The target is an excisionase family DNA binding protein from Deinococcus, or possibly one domain of it: MLNLPTPSTTPALPTYYTVEEAAEHLKVHKTMLYREIRAGRLIALQIGTKILRIAHQDLIAYIGDQTFKGGPEER

The starting binder is an 83-residue miniprotein: SIEEDERIVREIQRLLRQLKNTINKIRRLKRKRINYKKEIERVEDLIEEIEKKIKKLPPELREVMRARLNALLPEIFAVLAQD

Co-folded model of the target and the binder:
């Protein structure tokens, strides 16, 4: 038995991203994501005043909304 | 080195226990309607310290330790949510 779960087993718990990690994943500048979070277009979870996290499902939903609206998010 | 990586992992595990204890304290204080702002600040500090130590690990161990931190995040969000 491996110490880590495999792709053929029960999926891991939802992944969370920092804003910097999400920006790297989307290949955009983090200032854009902070703006999107403030506008409510990107759902983020906050702990206190300093910690923001984006759940994987919310990041996927955000990507879907941007892609479907037809605006190119070219880098 | 392997020994340095093992030391860092033990430090992260200790911090994760402290994080869990702080979450439980917030839950208790919230139930008693006692202010828990200081405890939220402690949670922030612990998360930041854990992330700093994770970055010192090789990628495989980094992913394992990040998964352990991420497993506690739902508990944090639940305790901070409105009733």
């Amino acid at each position: 038995m491996l110490n880590l779960p495999t792709p053929s087993t029960t999926p891991a718990l939802p992944t969370y991203y920092t804003v910097e990690e999400a920006a790297e994943h989307l290949k955009v500048h983090k200032t854009m994501l902070y703006r999107e979070i403030r506008a409510g277009r990107l759902i983020a979870l906050q702990i206190g005043t300093k910690i923001l996290r984006i759940a994987h499902q919310d990041l996927i939903a955000y990507i879907g909304d941007q892609t479907f609206k037809g605006g190119p998010e070219e880098r | 080195s392997i020994e340095e990586d093992e030391r860092i992992v033990r430090e992260i595990q200790r911090l994760l226990r402290q994080l869990k204890n702080t979450i439980n304290k917030i839950r208790r204080l919230k139930r008693k309607r006692i202010n828990y702002k200081k405890e939220i600040e402690r949670v922030e500090d612990l998360i930041e310290e854990i992330e700093k130590k994770i970055k010192k690990l090789p990628p495989e161990l980094r992913e394992v330790m990040r998964a352990r931190l991420n497993a506690l995040l739902p508990e944090i969000f639940a305790v901070l949510a409105q009733d």

The site centers on the target's strand residues L45, Q46, I47, I51 and R53. Around them lie a loop carrying G48, T49 and K50, another carrying P14, T15 and Y16, and the helical residue E21. The binder meets this surface with helices 2 and 3. All structures and effects described here come from a model's assessment of the interface, not from measurement. Each variant is compared with the baseline, the best design so far.

## Variant 1: positions 47 and 48

Changing I to L at position 47 and E to D at position 48 is predicted to weaken binding. In the baseline, both helix 2 residues pack against target I51, and E48 forms a salt bridge with target K50. Altered branching and a shorter acid may spoil that fit, but the variant has no reliable pose to inspect.

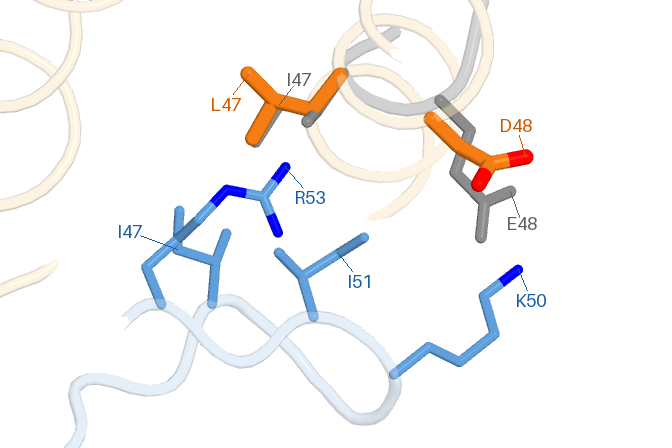
I to L at 47 and E to D at 48 near target K50 and I51, with old side chains gray, new ones orange and target residues blue. Only one of the repeated predictions is pictured each time, with dashes for its possible hydrogen bonds; the text follows the consensus of the predictions, so the two can differ.

## Variant 2: positions 48 and 51

E to D at position 48, with E to K at position 51, is computed to be unfavorable. The original glutamates pair with target K50 and R53. Lysine would put a positive charge beside R53, a plausible cost, though the binder's placement is too uncertain to confirm it.

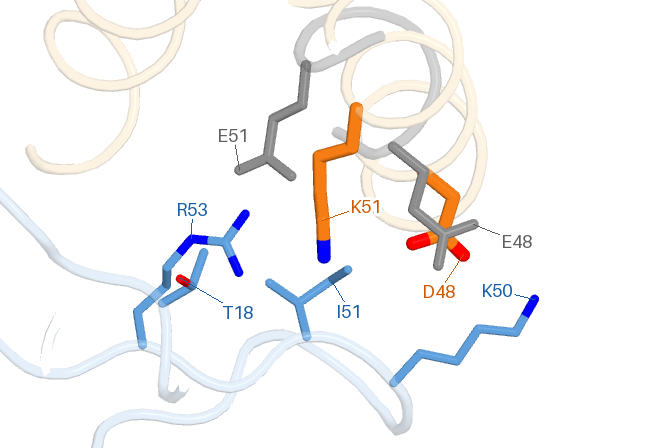
E to D at 48 and E to K at 51, with target K50, I51 and R53.

## Variant 3: positions 48 and 77

Together, E to S at position 48 and F to L at position 77 are predicted to diminish binding. Serine cannot keep the salt bridge to target K50, and leucine is smaller than the helix 3 ring that covers target Y16, L45, I47 and R53. Either could matter, and no dependable pose emerges.

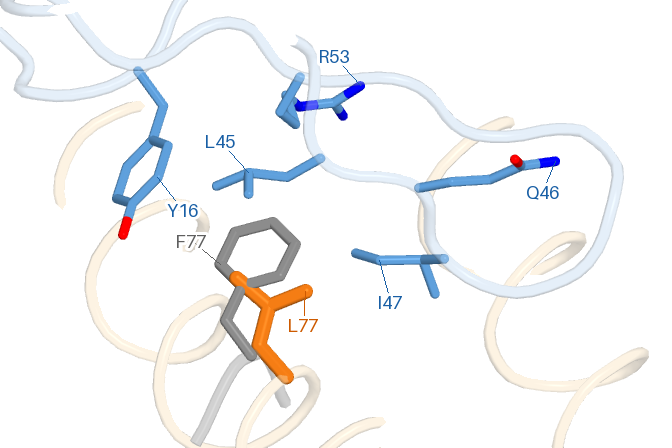
F to L at 77, with target Y16, L45, I47 and R53.

## Variant 4: positions 40, 44 and 76

The edits I to E at position 40, E to D at position 44 and I to T at position 76 are computed to be unfavorable. Baseline I40 grazes target G48, E44 hydrogen bonds to the backbone of target T49 and K50, and I76 rests on target I47. Lost reach or added polarity could be responsible, but the new geometry is uncertain.

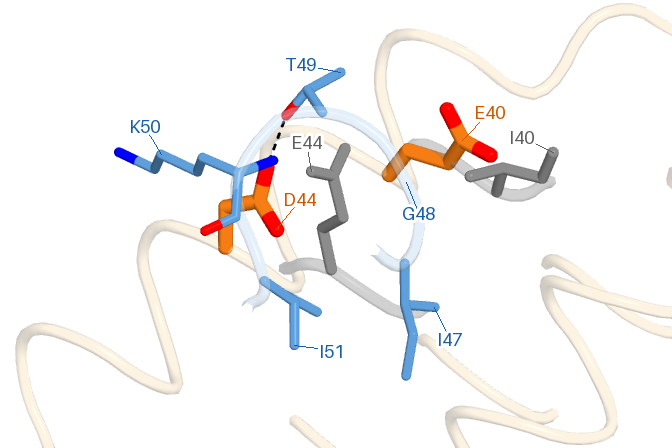
E to D at 44 and I to E at 40, beside target residues I47 through I51.

## Variant 5: positions 51 and 70

With E to I at position 51 and N to L at position 70, binding is predicted to weaken. Isoleucine gives up the salt bridge to target R53, while leucine replaces an amide that only brushes target T15 and Y16. The model again cannot place the binder with confidence, so the original design remains the baseline.

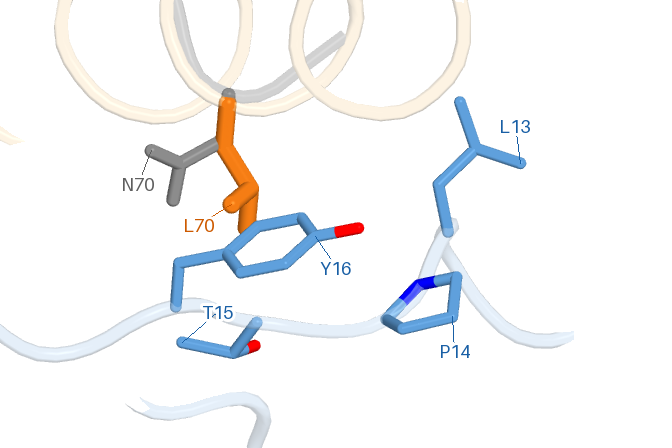
N to L at 70 near target T15 and Y16, with the variant laid onto the earlier design's pose.

## Variant 6: position 74

P to Y at position 74 is predicted to boost binding greatly. Proline packs on target Y16, whereas tyrosine reaches target P14, and binder L73 loses its contact with target R53. Aromatic rings pack well against proline, and removing a proline from helix 3 may also steady the binder's backbone. This variant becomes the baseline.

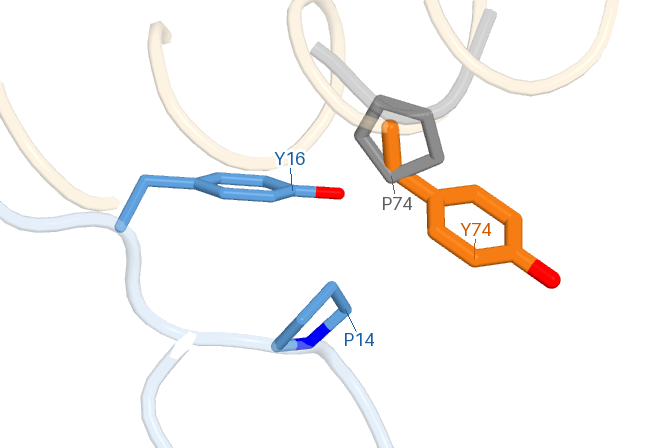
P to Y at 74, with target P14 and Y16.

## Variant 7: position 73

L to A at position 73 is computed to be strongly unfavorable. Leucine lies against target Y16, and with alanine there is no longer a trustworthy pose. Since this is the only edit, the site appears to need more hydrophobic bulk here than a methyl group supplies.

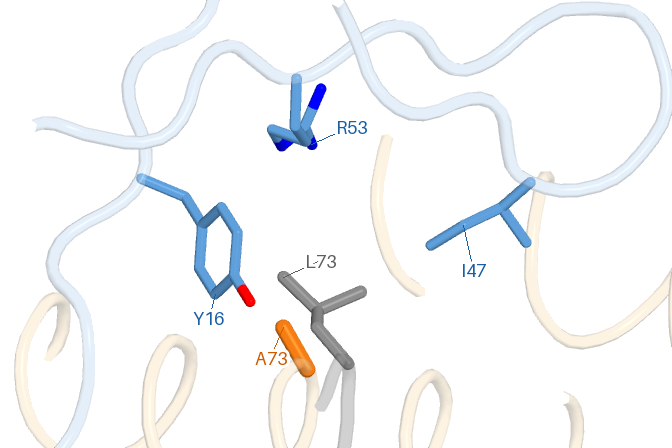
L to A at 73, with target Y16, I47 and R53.

## Variant 8: positions 66 and 77

Combining R to S at position 66 with F to L at position 77 is predicted to diminish binding sharply. Serine loses arginine's light contact with target Y16 and E21. Leucine keeps three of phenylalanine's partners but misses target R53. Binder Y74 gains target Y16, yet helix 2 loses some packing on target I47 and K50, so the cost may be spread across the interface.

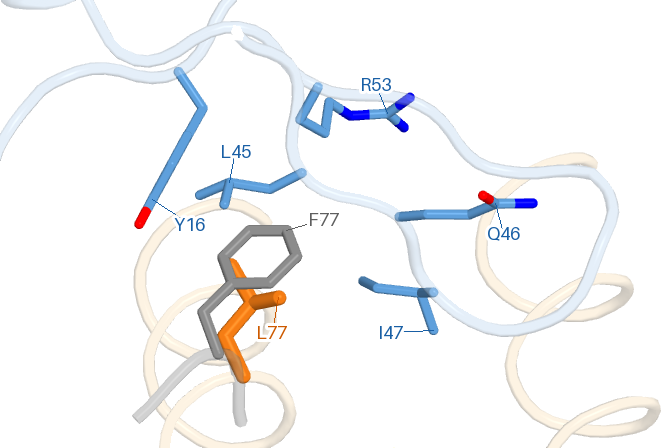
F to L at 77, shown against target Y16, L45, I47 and R53.

## Variant 9: positions 73 and 74

L to V at position 73 plus Y to I at position 74 is predicted to weaken binding substantially. Valine hardly reaches target Y16, and isoleucine packs on that residue instead of target P14. Binder L80 also leaves target I47. The result fits a need for larger side chains here, without separating the two edits.

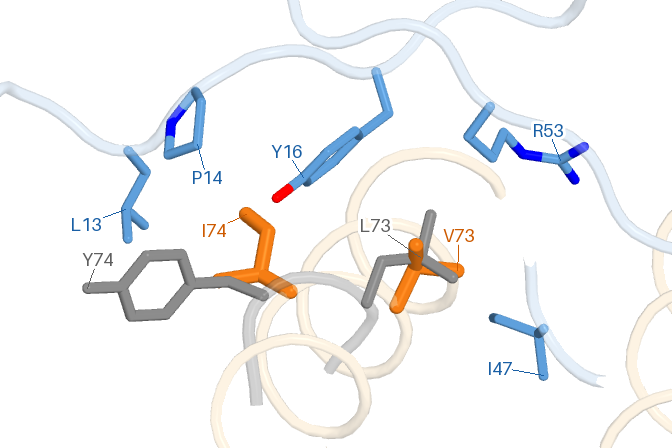
Y to I at 74 and L to V at 73, with target P14 and Y16.

## Variant 10: positions 66 and 77

R to K at position 66 and F to H at position 77 are together predicted to strengthen binding. Lysine forms a salt bridge with target E21, which arginine only skims in the baseline. Histidine gives up target I47 and R53 but still packs on Y16 and L45, and its polar ring adds a hydrogen bond to Y16.

Binder N70 now packs on target T15 and hydrogen bonds to the Y16 backbone. These polar contacts seem to outweigh the lost packing, which includes binder E48 on target K50 and binder L80 on target I47. Both edits enter the baseline.

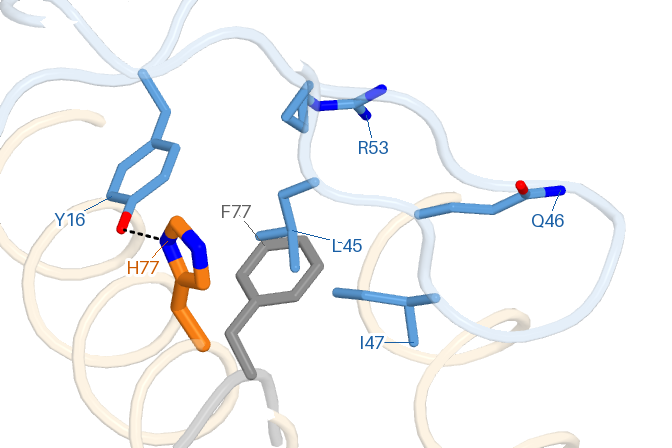
F to H at 77, with target Y16, L45, I47 and R53.

## Variant 11: positions 70, 76 and 80

Changing N to R at position 70, I to Q at position 76 and L to F at position 80 is computed to be very unfavorable. Baseline I76 and L80 only graze target I47, while N70 bonds to the target Y16 backbone. Replacing N70 is therefore a natural suspect, but there is no credible pose to check.

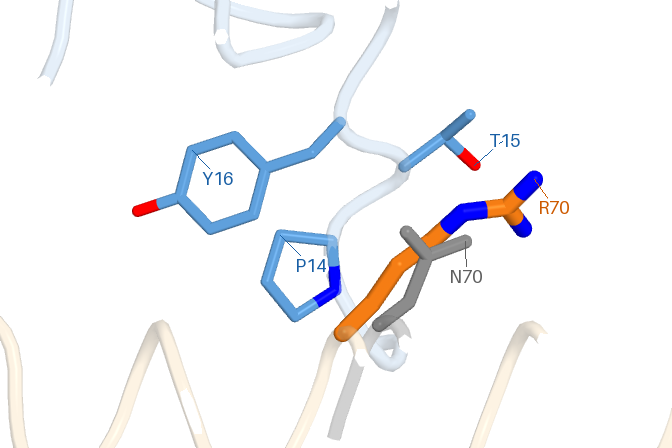
N to R at 70, with target P14, T15 and Y16.

## Variant 12: positions 51, 66 and 74

E to D at position 51, K to R at position 66 and Y to R at position 74 are predicted to diminish binding markedly. D51 keeps the salt bridge to target R53, and R74 still packs on target P14, though without an aromatic face. R66 loses target E21, and binder N70 loses its hold on target T15 and Y16. The trouble probably lies along helix 3.

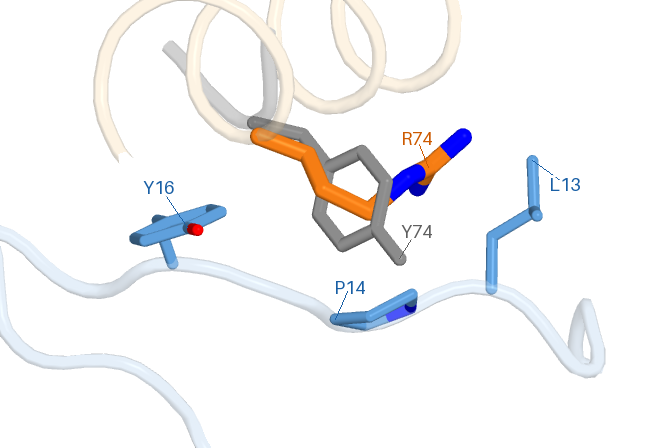
Y to R at 74, with target L13, P14 and Y16.

## Variant 13: positions 26, 44 and 51

The combination of I to V at position 26, E to A at position 44 and E to D at position 51 is computed to be favorable. Position 26, in helix 1, has no lasting target contact either way, and D51 preserves the pairing with target R53. Alanine still packs on target I47 and I51 but gives up glutamate's contacts with the G48 to K50 loop.

Binder E41 takes over, packing on target G48 and hydrogen bonding to both the backbone and side chain of T49. The small alanine may allow this arrangement, although its effect is not isolated. All three edits are carried forward.

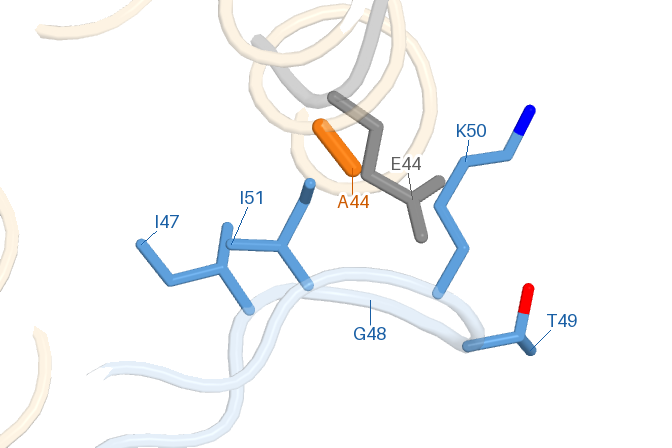
E to A at 44, beside target residues I47 through I51.

## Variant 14: position 80

L to Q at position 80 leaves predicted binding essentially unchanged. Leucine's faint contacts with target L45, Q46 and I47 give way to a hydrogen bond with the Q46 backbone. The exchange appears even, and the baseline keeps leucine.

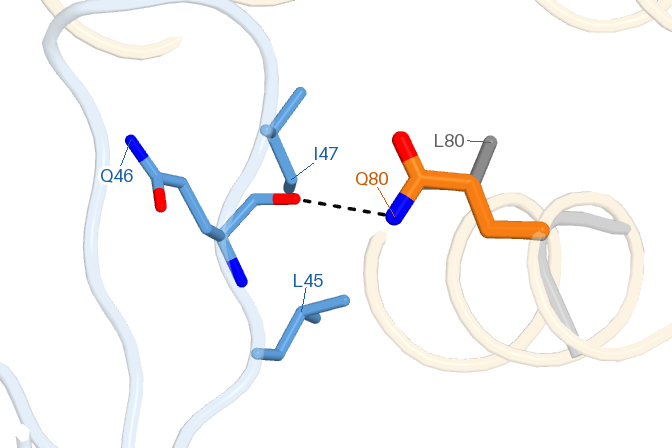
L to Q at 80, with target L45, Q46 and I47.

## Variant 15: positions 35, 43 and 80

N to D at position 35, V to L at position 43 and L to Q at position 80 are computed to be about neutral. Loop position 35 has no stable target contact, and Q80 again bonds to the target Q46 backbone. L43 touches target I47 less than valine does, and binder I40 leaves it. New packing by binder I76 on target I47 and binder A44 on target K50 may compensate. The baseline stands.

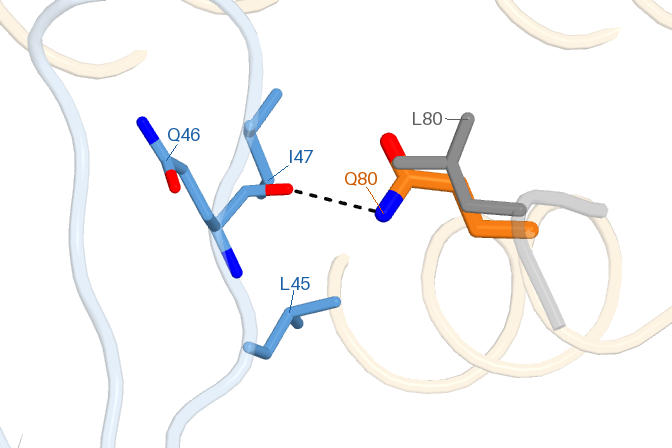
L to Q at 80 in this variant, beside target L45, Q46 and I47.

## Variant 16: position 70

On its own, N to L at position 70 is predicted to weaken binding. Leucine packs on target T15, Y16 and A55, but cannot make asparagine's hydrogen bond to the Y16 backbone. That bond seems to be worth more than the extra hydrophobic contact.

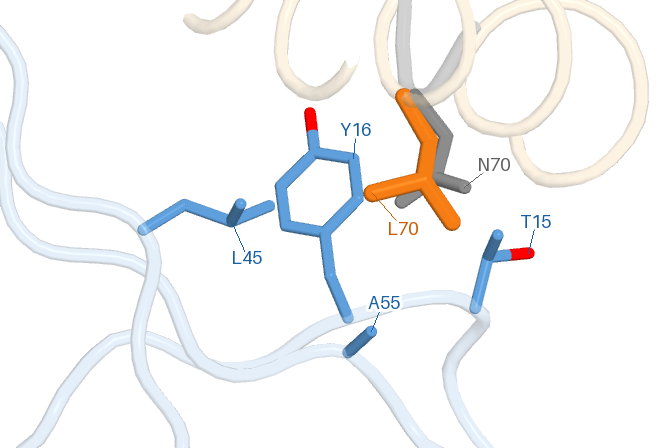
N to L at 70 near target T15, Y16 and A55, with the old binder laid onto the new pose.

## Variant 17: positions 40, 45 and 70

I to M at position 40, D to E at position 45 and N to R at position 70 are computed to be highly unfavorable. Methionine maintains the packing on target I47, but E45 loses aspartate's salt bridge to target K50. R70 trades the Y16 backbone bond for packing on target L13, and binder K66 loses target E21. Polar contacts thus disappear on both helices, which likely explains the decline.

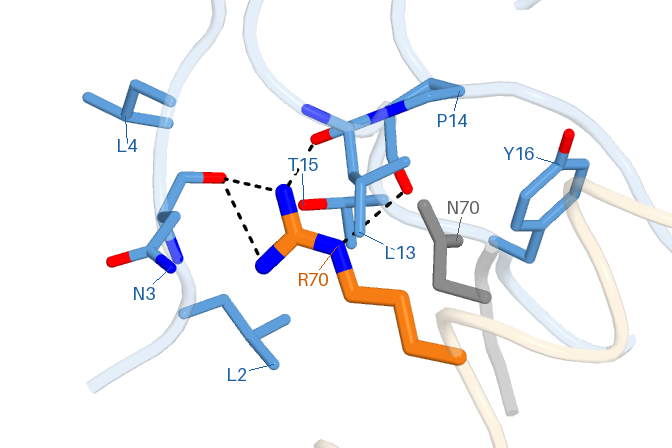
N to R at 70, with target L13, P14, T15 and Y16.

## The resulting design

The best design overall is variant 13: SIEEDERIVREIQRLLRQLKNTINKVRRLKRKRINYKKEIERVADLIEEIDKKIKKLPPELREVMKARLNALLYEIHAVLAQD

It carries V26, A44, D51, K66, Y74 and H77. Its modelled interface is confident, and it is predicted to bind far more strongly than the starting design.

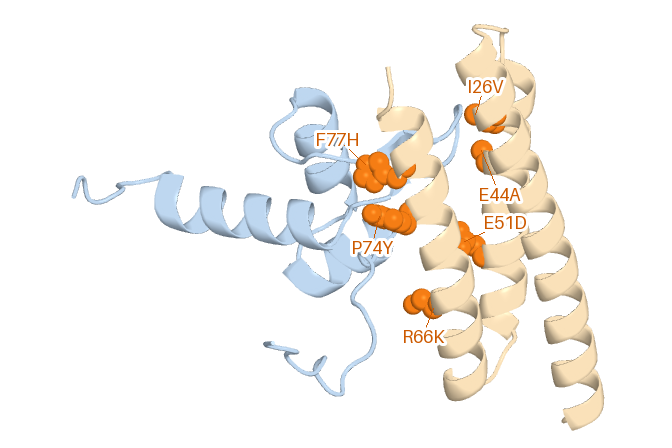
The whole final complex, with the target pale blue, the binder pale orange and side chains that differ from the start as orange spheres.

## What this target wants

On binder helix 3, the predictions favor a large hydrophobic residue at 73 against target Y16, tyrosine at 74 against target P14, and asparagine at 70 for the Y16 backbone. Single edits support each of these. Lysine at 66, facing target E21, and histidine at 77, on target Y16 and L45, are favored as a pair. Position 80 accepts leucine or glutamine.

On helix 2, the favored design sets nonpolar I40, V43, A44 and I47 against target I47 and I51. Its acids supply the polar contacts: E41 with target T49, D45 and E48 with target K50, and D51 with target R53. Evidence for this helix comes only from combined edits.

The predictions argue against shrinking position 73, keeping proline at 74 or replacing the amide at 70. Less directly, they discourage leucine at 77 and removing or reversing the negative charges that face target K50 and R53.